# Minibinder mutations against a thioredoxin domain-containing protein

The target was a thioredoxin domain-containing protein from Chlamydomonadales.

Target sequence: MMLAAQLERPLSQRWSRRQAVGKVVVPSLNRAPHLRKVAMMAAKVMTANVDTFTAAVAELQKAPAPHYIVFTSDNDPTTGKPWCPDCVRAVPAIHAAAARSPGTLLEVTVGPRTAWRGNPSHPFRLDPQLKLTGIPTLLAWGPSGATRRLGPELEACSSPAEVEKLLSFSAFFG

Starting binder: QLSSELQRIFELFLEMFEDYVRSMAREYYGDGDGEYDEEFREKRKEYKREFIKEFLAMMEKLEELERQQ

In silico complex, binder last:
């Protein structure tokens, strides 16, 4: 029944209809190589973990808008890649899309697999502004918290190309 | 960029996907004792992936048709 039929469900009223507005104009970097390096280091990607998250969000609010947060796994020290396979597929594509768009992306690691998997008490699952159910999770971040969210949709993508299409069709980064 | 009409369709489809995922989880967790969870979880993962794959293919076609106008 469930597999063969369309599911009956109520419409969610939690959809964000926010469209990306405007583009941050970056000064011409071709004429000033040292400014290009500083602009790239200061403007595009910030990082945080569970312990530094609150301070990093405060700094994100001061960085060039629009603001985005991606939650991902820590790297496995053996492979150098995220321990979460969904993050391996999605997070590089998210960074690439963000790099082509204005604004600032805060990348947040949730900790080792043992701290995340099967742990309903994880701070990011309990935080009422986050309530994460999985990783990767990508948020558009406004003054009062998340205004858009992609989570299960990213987990469902089976390749970086599908992630790129999802991000493009959603106009997530504008 | 998608037109405003296609963007509205895309947003509605994401809402349907969220409801679909929640409905599948709710229907099967009511009676589970642990053994159903792993095999059922893998099947749900397969269905979520199929759903997203078909959705993205449909959006590509709609975008192409709109561009031909």
């Amino acid at each position: 029944m469930m597999l063969a039929a369309q599911l009956e469900r109520p419409l969610s009223q939690r959809w964000s209809r926010r469209q990306a507005v405007g583009k941050v104009v970056v000064p011409s970097l071709n004429r000033a190589p040292h400014l290009r390096k500083v602009a790239m280091m200061a403007a595009k990607v910030m990082t945080a973990n569970v312990d530094t998250f609150t301070a990093a969000v405060a700094e994100l609010q001061k960085a060039p808008a629009p603001h985005y947060i991606v939650f991902t796994s820590d790297n496995d020290p053996t492979t150098g890649k995220p321990w979460c396979p969904d993050c391996v597929r999605a997070v590089p594509a998210i960074h690439a899309a963000a790099a082509r768009s204005p604004g600032t992306l805060l990348e947040v690691t949730v900790g080792p697999r043992t701290a995340w998997r099967g742990n309903p008490s994880h701070p990011f699952r309990l935080d009422p502004q986050l309530k994460l159910t999985g990783i990767p999770t990508l948020l558009a971040w406004g003054p009062s918290g998340a205004t858009r969210r992609l989570g299960p949709e990213l987990e469902a993508c089976s390749s970086p190309a599908e992630v790129e299409k999802l991000l493009s069709f959603s106009a997530f980064f504008g | 960029q998608l037109s405003s009409e296609l963007q509205r369709i895309f947003e509605l489809f994401l809402e349907m996907f969220e409801d679909y995922v929640r409905s599948m989880a709710r229907e099967y967790y009511g009676d589970g004792d642990g053994e159903y969870d792993e095999e059922f979880r893998e099947k749900r993962k397969e269905y979520k992936r199929e759903f997203i794959k078909e959705f993205l293919a449909m959006m590509e076609k709609l975008e192409e048709l709109e561009r031909q106008q």

All structures and outcomes here were computed, and none rests on a binding measurement.

## 1. I52M

The I52M form of the binder was predicted to grip the target more tightly than the start, and became the running best. In the binder's second helix, M52 packed against target E153 and A156, as isoleucine had. The binder shifted, bringing its F17 onto target A156 and its R49 into a salt bridge with target D86. Methionine's flexible, unbranched chain may have allowed this seating.

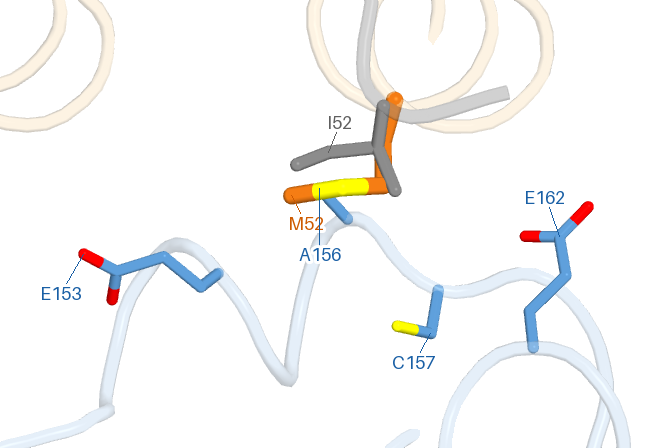
I52M beside target E153, A156, C157 and E162, with the old side chain gray, the new one orange and target residues blue. Throughout, dashed lines are the polar contacts of just the one model drawn; the text goes by what most predictions agree on, which may be fewer bonds.

## 2. D37P

D37P was computed to bind worse than the running best and was dropped. This binder loop position had no steady target contact with either residue, so contacts did not explain the loss. Proline may have constrained the loop unfavorably.

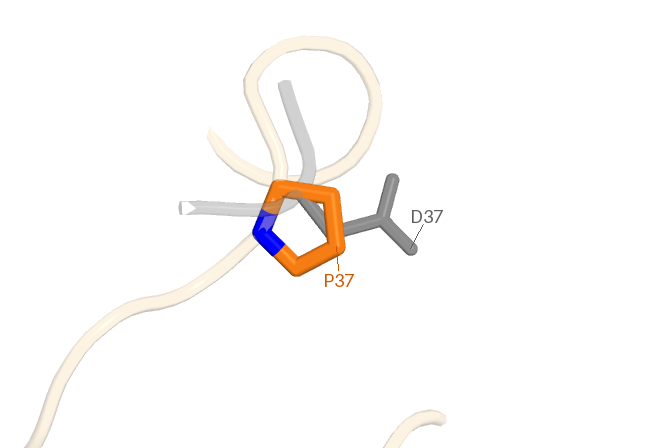
D37P, with the old binder laid onto the new pose and no target residue close enough to draw.

## 3. M59P

Judged against the running best, M59P greatly diminished predicted binding and was discarded. P59 still touched target F169, as methionine had, but the binder moved. Its L6 and F55 gained contact with target F169 and its L14 with target E153, while its L2 left F169 and its F17 left target P152 and E153. Proline lacks a backbone hydrogen-bond donor and probably distorted the second helix.

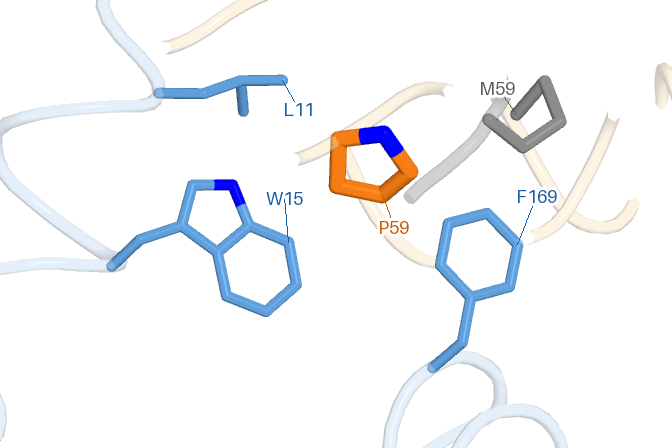
M59P with target L11, W15 and F169, the old binder laid onto the new pose.

## 4. L2I, L56F, E60F

With L2I, L56F and E60F, modelled affinity fell far below the running best, and none was kept. Binder L2 had rested on target F169, L56 had lain against target E162, K165 and F169, and E60 had formed a salt bridge with K165. The mutant could not be placed reliably. Crowding by two new rings and loss of the charge pair were plausible causes, but could not be separated.

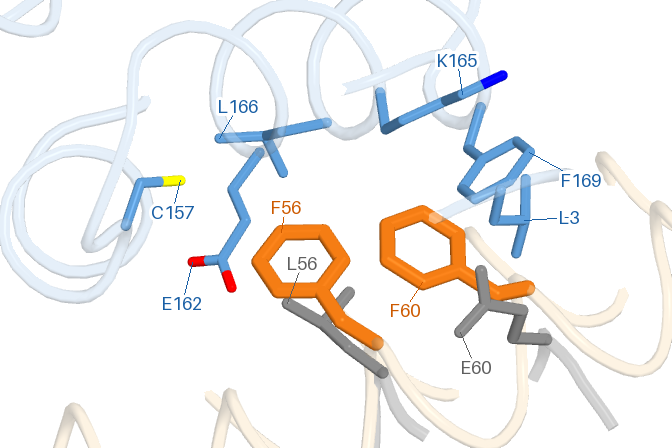
L56F and E60F with target residues including E162, K165, L166 and F169.

## 5. L2V, E38D, E63Q

Predicted binding went up with L2V, E38D and E63Q, making this the running best. Near the binder's N-terminus, V2 preserved the contact with target F169. In the second helix, Q63 settled against that ring, which glutamate had only grazed, while the shorter D38 lost the salt bridge to target R117. Binder Q7 also gained contact with target A171. Better coverage around F169 may have helped, though no mutation was tested alone.

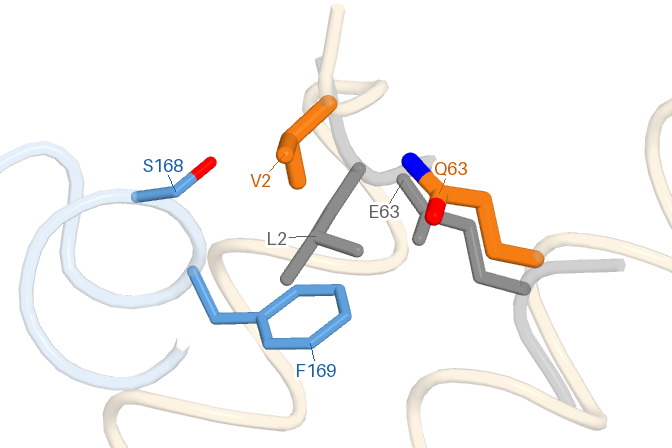
L2V and E63Q beside target S168 and F169.

## 6. V2I, F10L, Q63L

The V2I, F10L, Q63L form was predicted to hold the target far more weakly than the running best and was set aside. In the binder's first helix, F10 had covered target L166, F169 and S170, whereas L10 met target E153 instead. Binder I2 lost F169, although L63 retained it. As the binder shifted, its M52 and L56 reached target C157 and L166 respectively, but its Q7 left target A171 and its F17 left E153 and A156. Removing the large ring from a nonpolar patch was a possible cause.

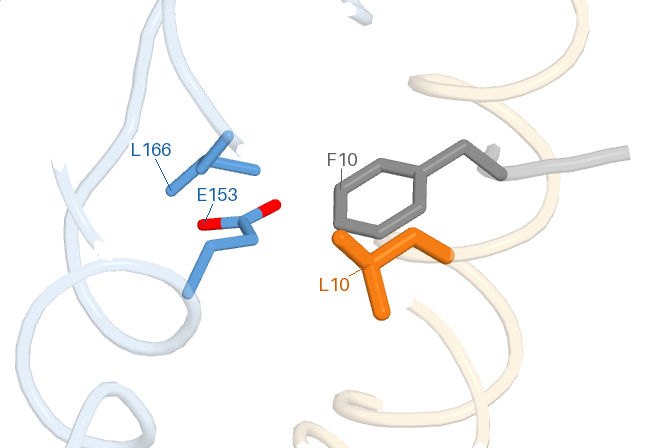
F10L with target E153 and L166, the old binder laid onto the new pose.

## 7. L14I, K48R, L56N

L14I, K48R and L56N together scored far worse than the running best in predicted binding and were dropped. Binder L14 had only brushed the target, K48 had paired with target E155, and L56 had packed against target E162 and K165. No dependable bound arrangement emerged. The first two mutations were conservative, so suspicion fell on the short, polar asparagine, without proof.

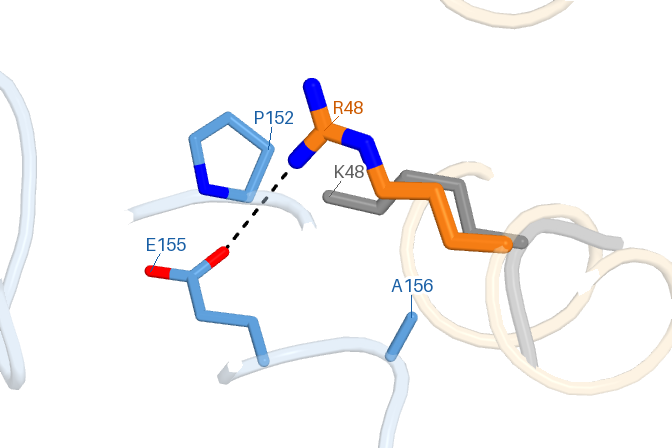
K48R near target P152, E155 and A156.

## 8. M59Y, E60R, Q63M

Against the running best, M59Y, E60R and Q63M sharply reduced computed binding and were rejected. All three original binder residues had touched target F169, and E60 had also paired with target K165. The mutant's placement was too uncertain to assign contacts. Arginine could have repelled K165, and tyrosine could have crowded F169.

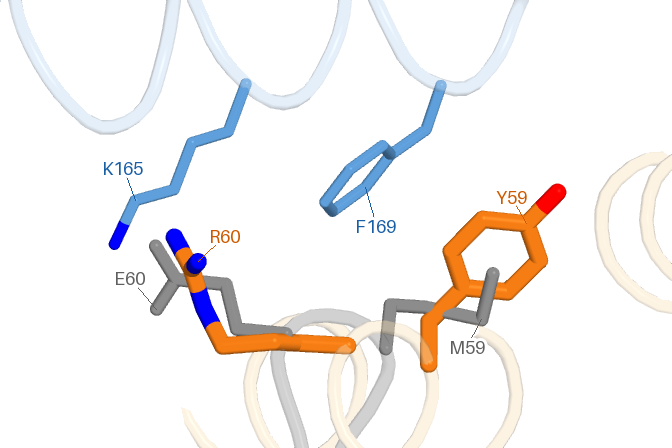
E60R and M59Y beside target K165 and F169.

## 9. V21I, M59G

With V21I and M59G, expected affinity was greatly lowered, and the running best stood. Binder position 21 made no steady target contact before or after. At position 59, methionine's packing against target F169 dwindled to a glancing touch. Glycine removes the side chain and destabilizes helices, making it the likelier culprit.

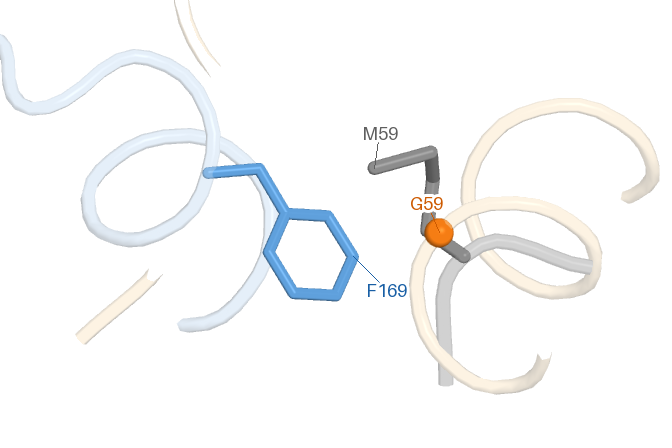
M59G beside target F169.

## 10. E18N, E60D

Modelled binding rose with E18N and E60D, and the pair entered the running best. In the binder's first helix, E18 had sat near the similarly charged target E153; neutral N18 touched it only lightly. Binder D60 kept its packing and salt bridge with target K165 but no longer reached F169. Relief of repulsion was a reasonable explanation, though the two effects were not separated.

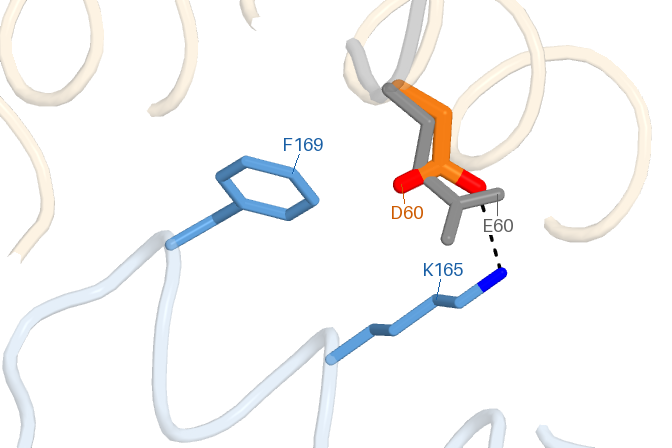
E60D with target K165 and F169.

## 11. Y36W, M52W, D60M

The Y36W, M52W, D60M form was predicted to grip far less tightly than the running best and was not retained. Binder loop residue 36 moved from target P120 to R125. W52 kept target A156 but traded E153 for C157 and L166. M60 lay against target K165 and F169 without a salt bridge, and binder L56 lost K165. The added nonpolar bulk apparently did not compensate for the disturbed packing and missing charge pair.

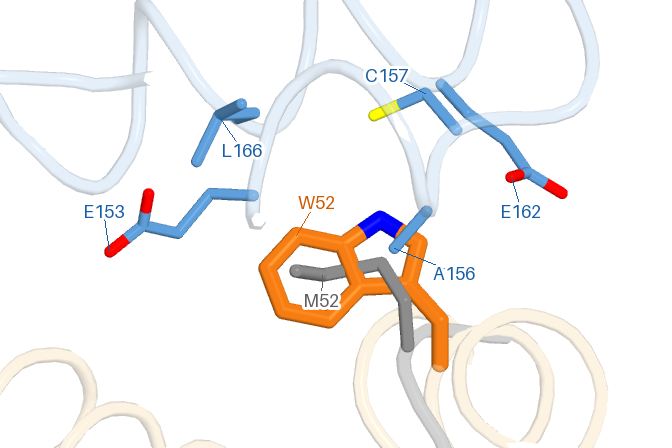
M52W among target E153, A156, C157, E162 and L166.

## 12. M52I

The reversion M52I was computed to bind worse than the running best, so methionine stayed. Binder I52 retained target A156 but lost E153. Also lost were a hydrogen bond from binder R49 to the backbone of target E155 and a salt bridge from binder D38 to target R117, which had appeared in the running best. As in design 1, the predictions preferred methionine.

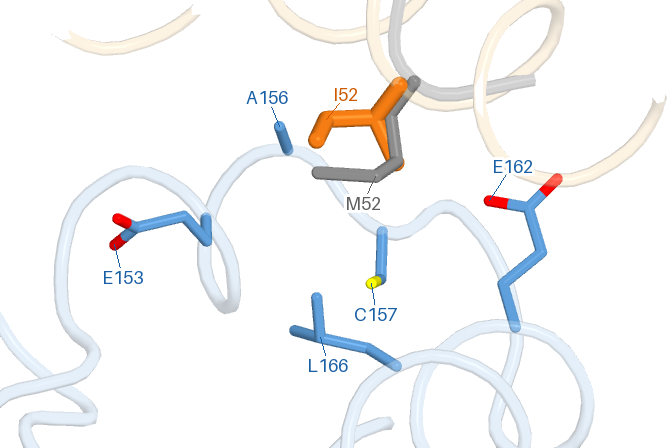
M52I among target E153, A156, C157, E162 and L166.

## 13. V21L, R41N

Compared with the running best, V21L and R41N diminished predicted binding and were left behind. Binder L21 reached target P152, where valine had made no steady contact, but N41 gave up arginine's salt bridge with target E155, and the binder shifted. Either the lost charge or a push from the longer leucine could have been responsible.

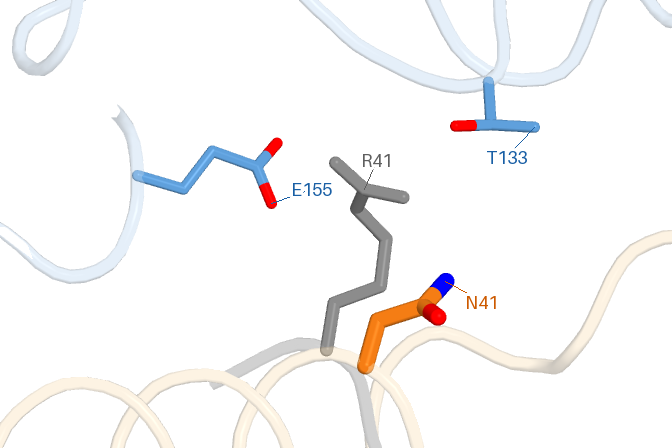
R41N near target T133 and E155.

## 14. R22E, G34P, F55M

With R22E, G34P and F55M, modelled affinity was raised, giving a new running best. These binder positions, in the first helix, loop and second helix respectively, had no steady target contact before or after, and binder Q63 lost target F169. Contacts did not account for the gain; an effect on the binder's own fold was possible.

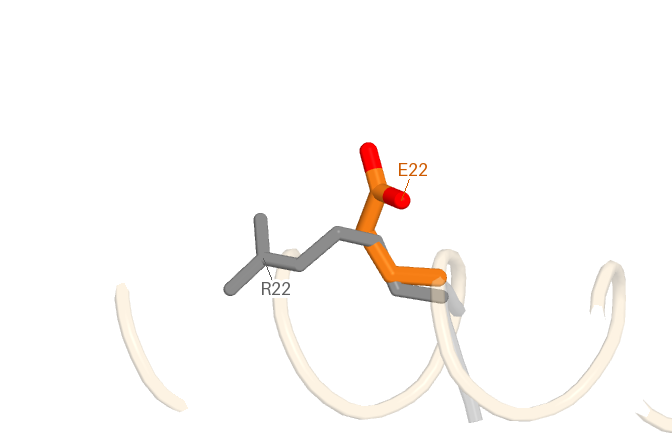
R22E, with no target residue near enough to draw.

## 15. L56A

Predicted binding dropped steeply from the running best with L56A, so leucine stayed. Binder L56 had packed against target E162, K165 and F169, while alanine held none of them. A new contact between binder K48 and target P152 did not compensate. Alanine suits helices, so the loss probably reflected missing side-chain packing.

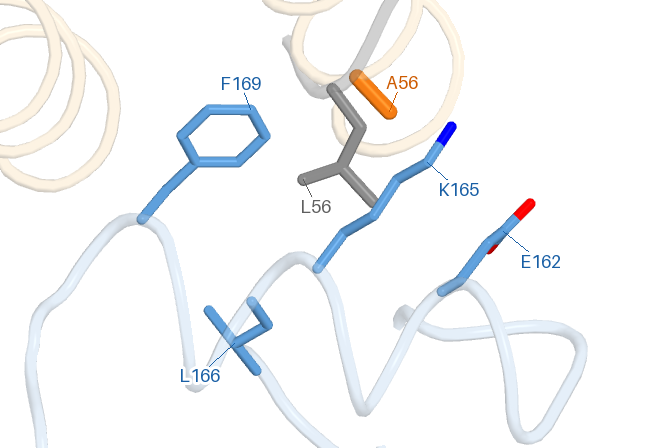
L56A with target E162, K165, L166 and F169.

## What the predictions favored

Design 14 was the best overall, with a confidently modelled interface and far stronger predicted binding than the start. It carried L2V, E18N, R22E, G34P, E38D, I52M, F55M, E60D and E63Q.

Final binder: QVSSELQRIFELFLEMFNDYVESMAREYYGDGDPEYDDEFREKRKEYKREFMKEMLAMMDKLQELERQQ

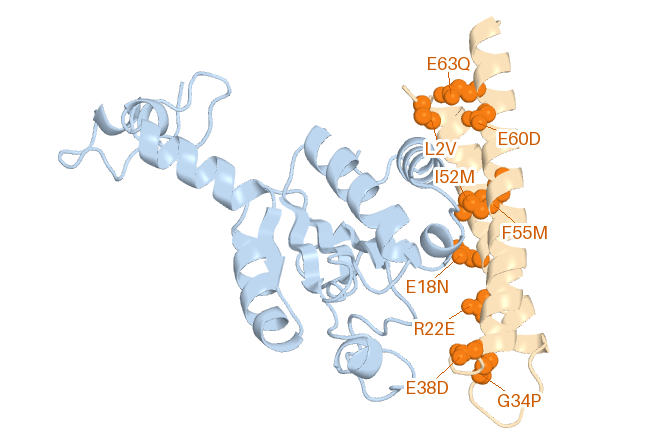
The final complex, with the target pale blue, the binder pale orange and side chains that differ from the start as orange spheres.

The predictions favored nonpolar side chains around target F169, supplied by binder V2, F10, L56 and M59, and over target P152, E153 and A156, supplied by binder F17 and M52. Single mutations supported methionine over isoleucine at 52, leucine over alanine at 56 and methionine over proline at 59. Support for the ring at 10 came from a combined change.

Around this packing, the favored design matched charges. Binder D60 paired with target K165, E11 with target R148, K45 and R49 with target D86, K48 with target E155, and K53 with target E162. Neutral binder N18 hydrogen-bonded to target E153, replacing a repulsive glutamate.

The predictions argued against proline at binder 37 or 59 and against shrinking L56. Less certainly, because other mutations accompanied them, they disfavored glycine at 59, asparagine at 56, aromatic bulk at 52, 56 or 59, and removing the negative charge at 60.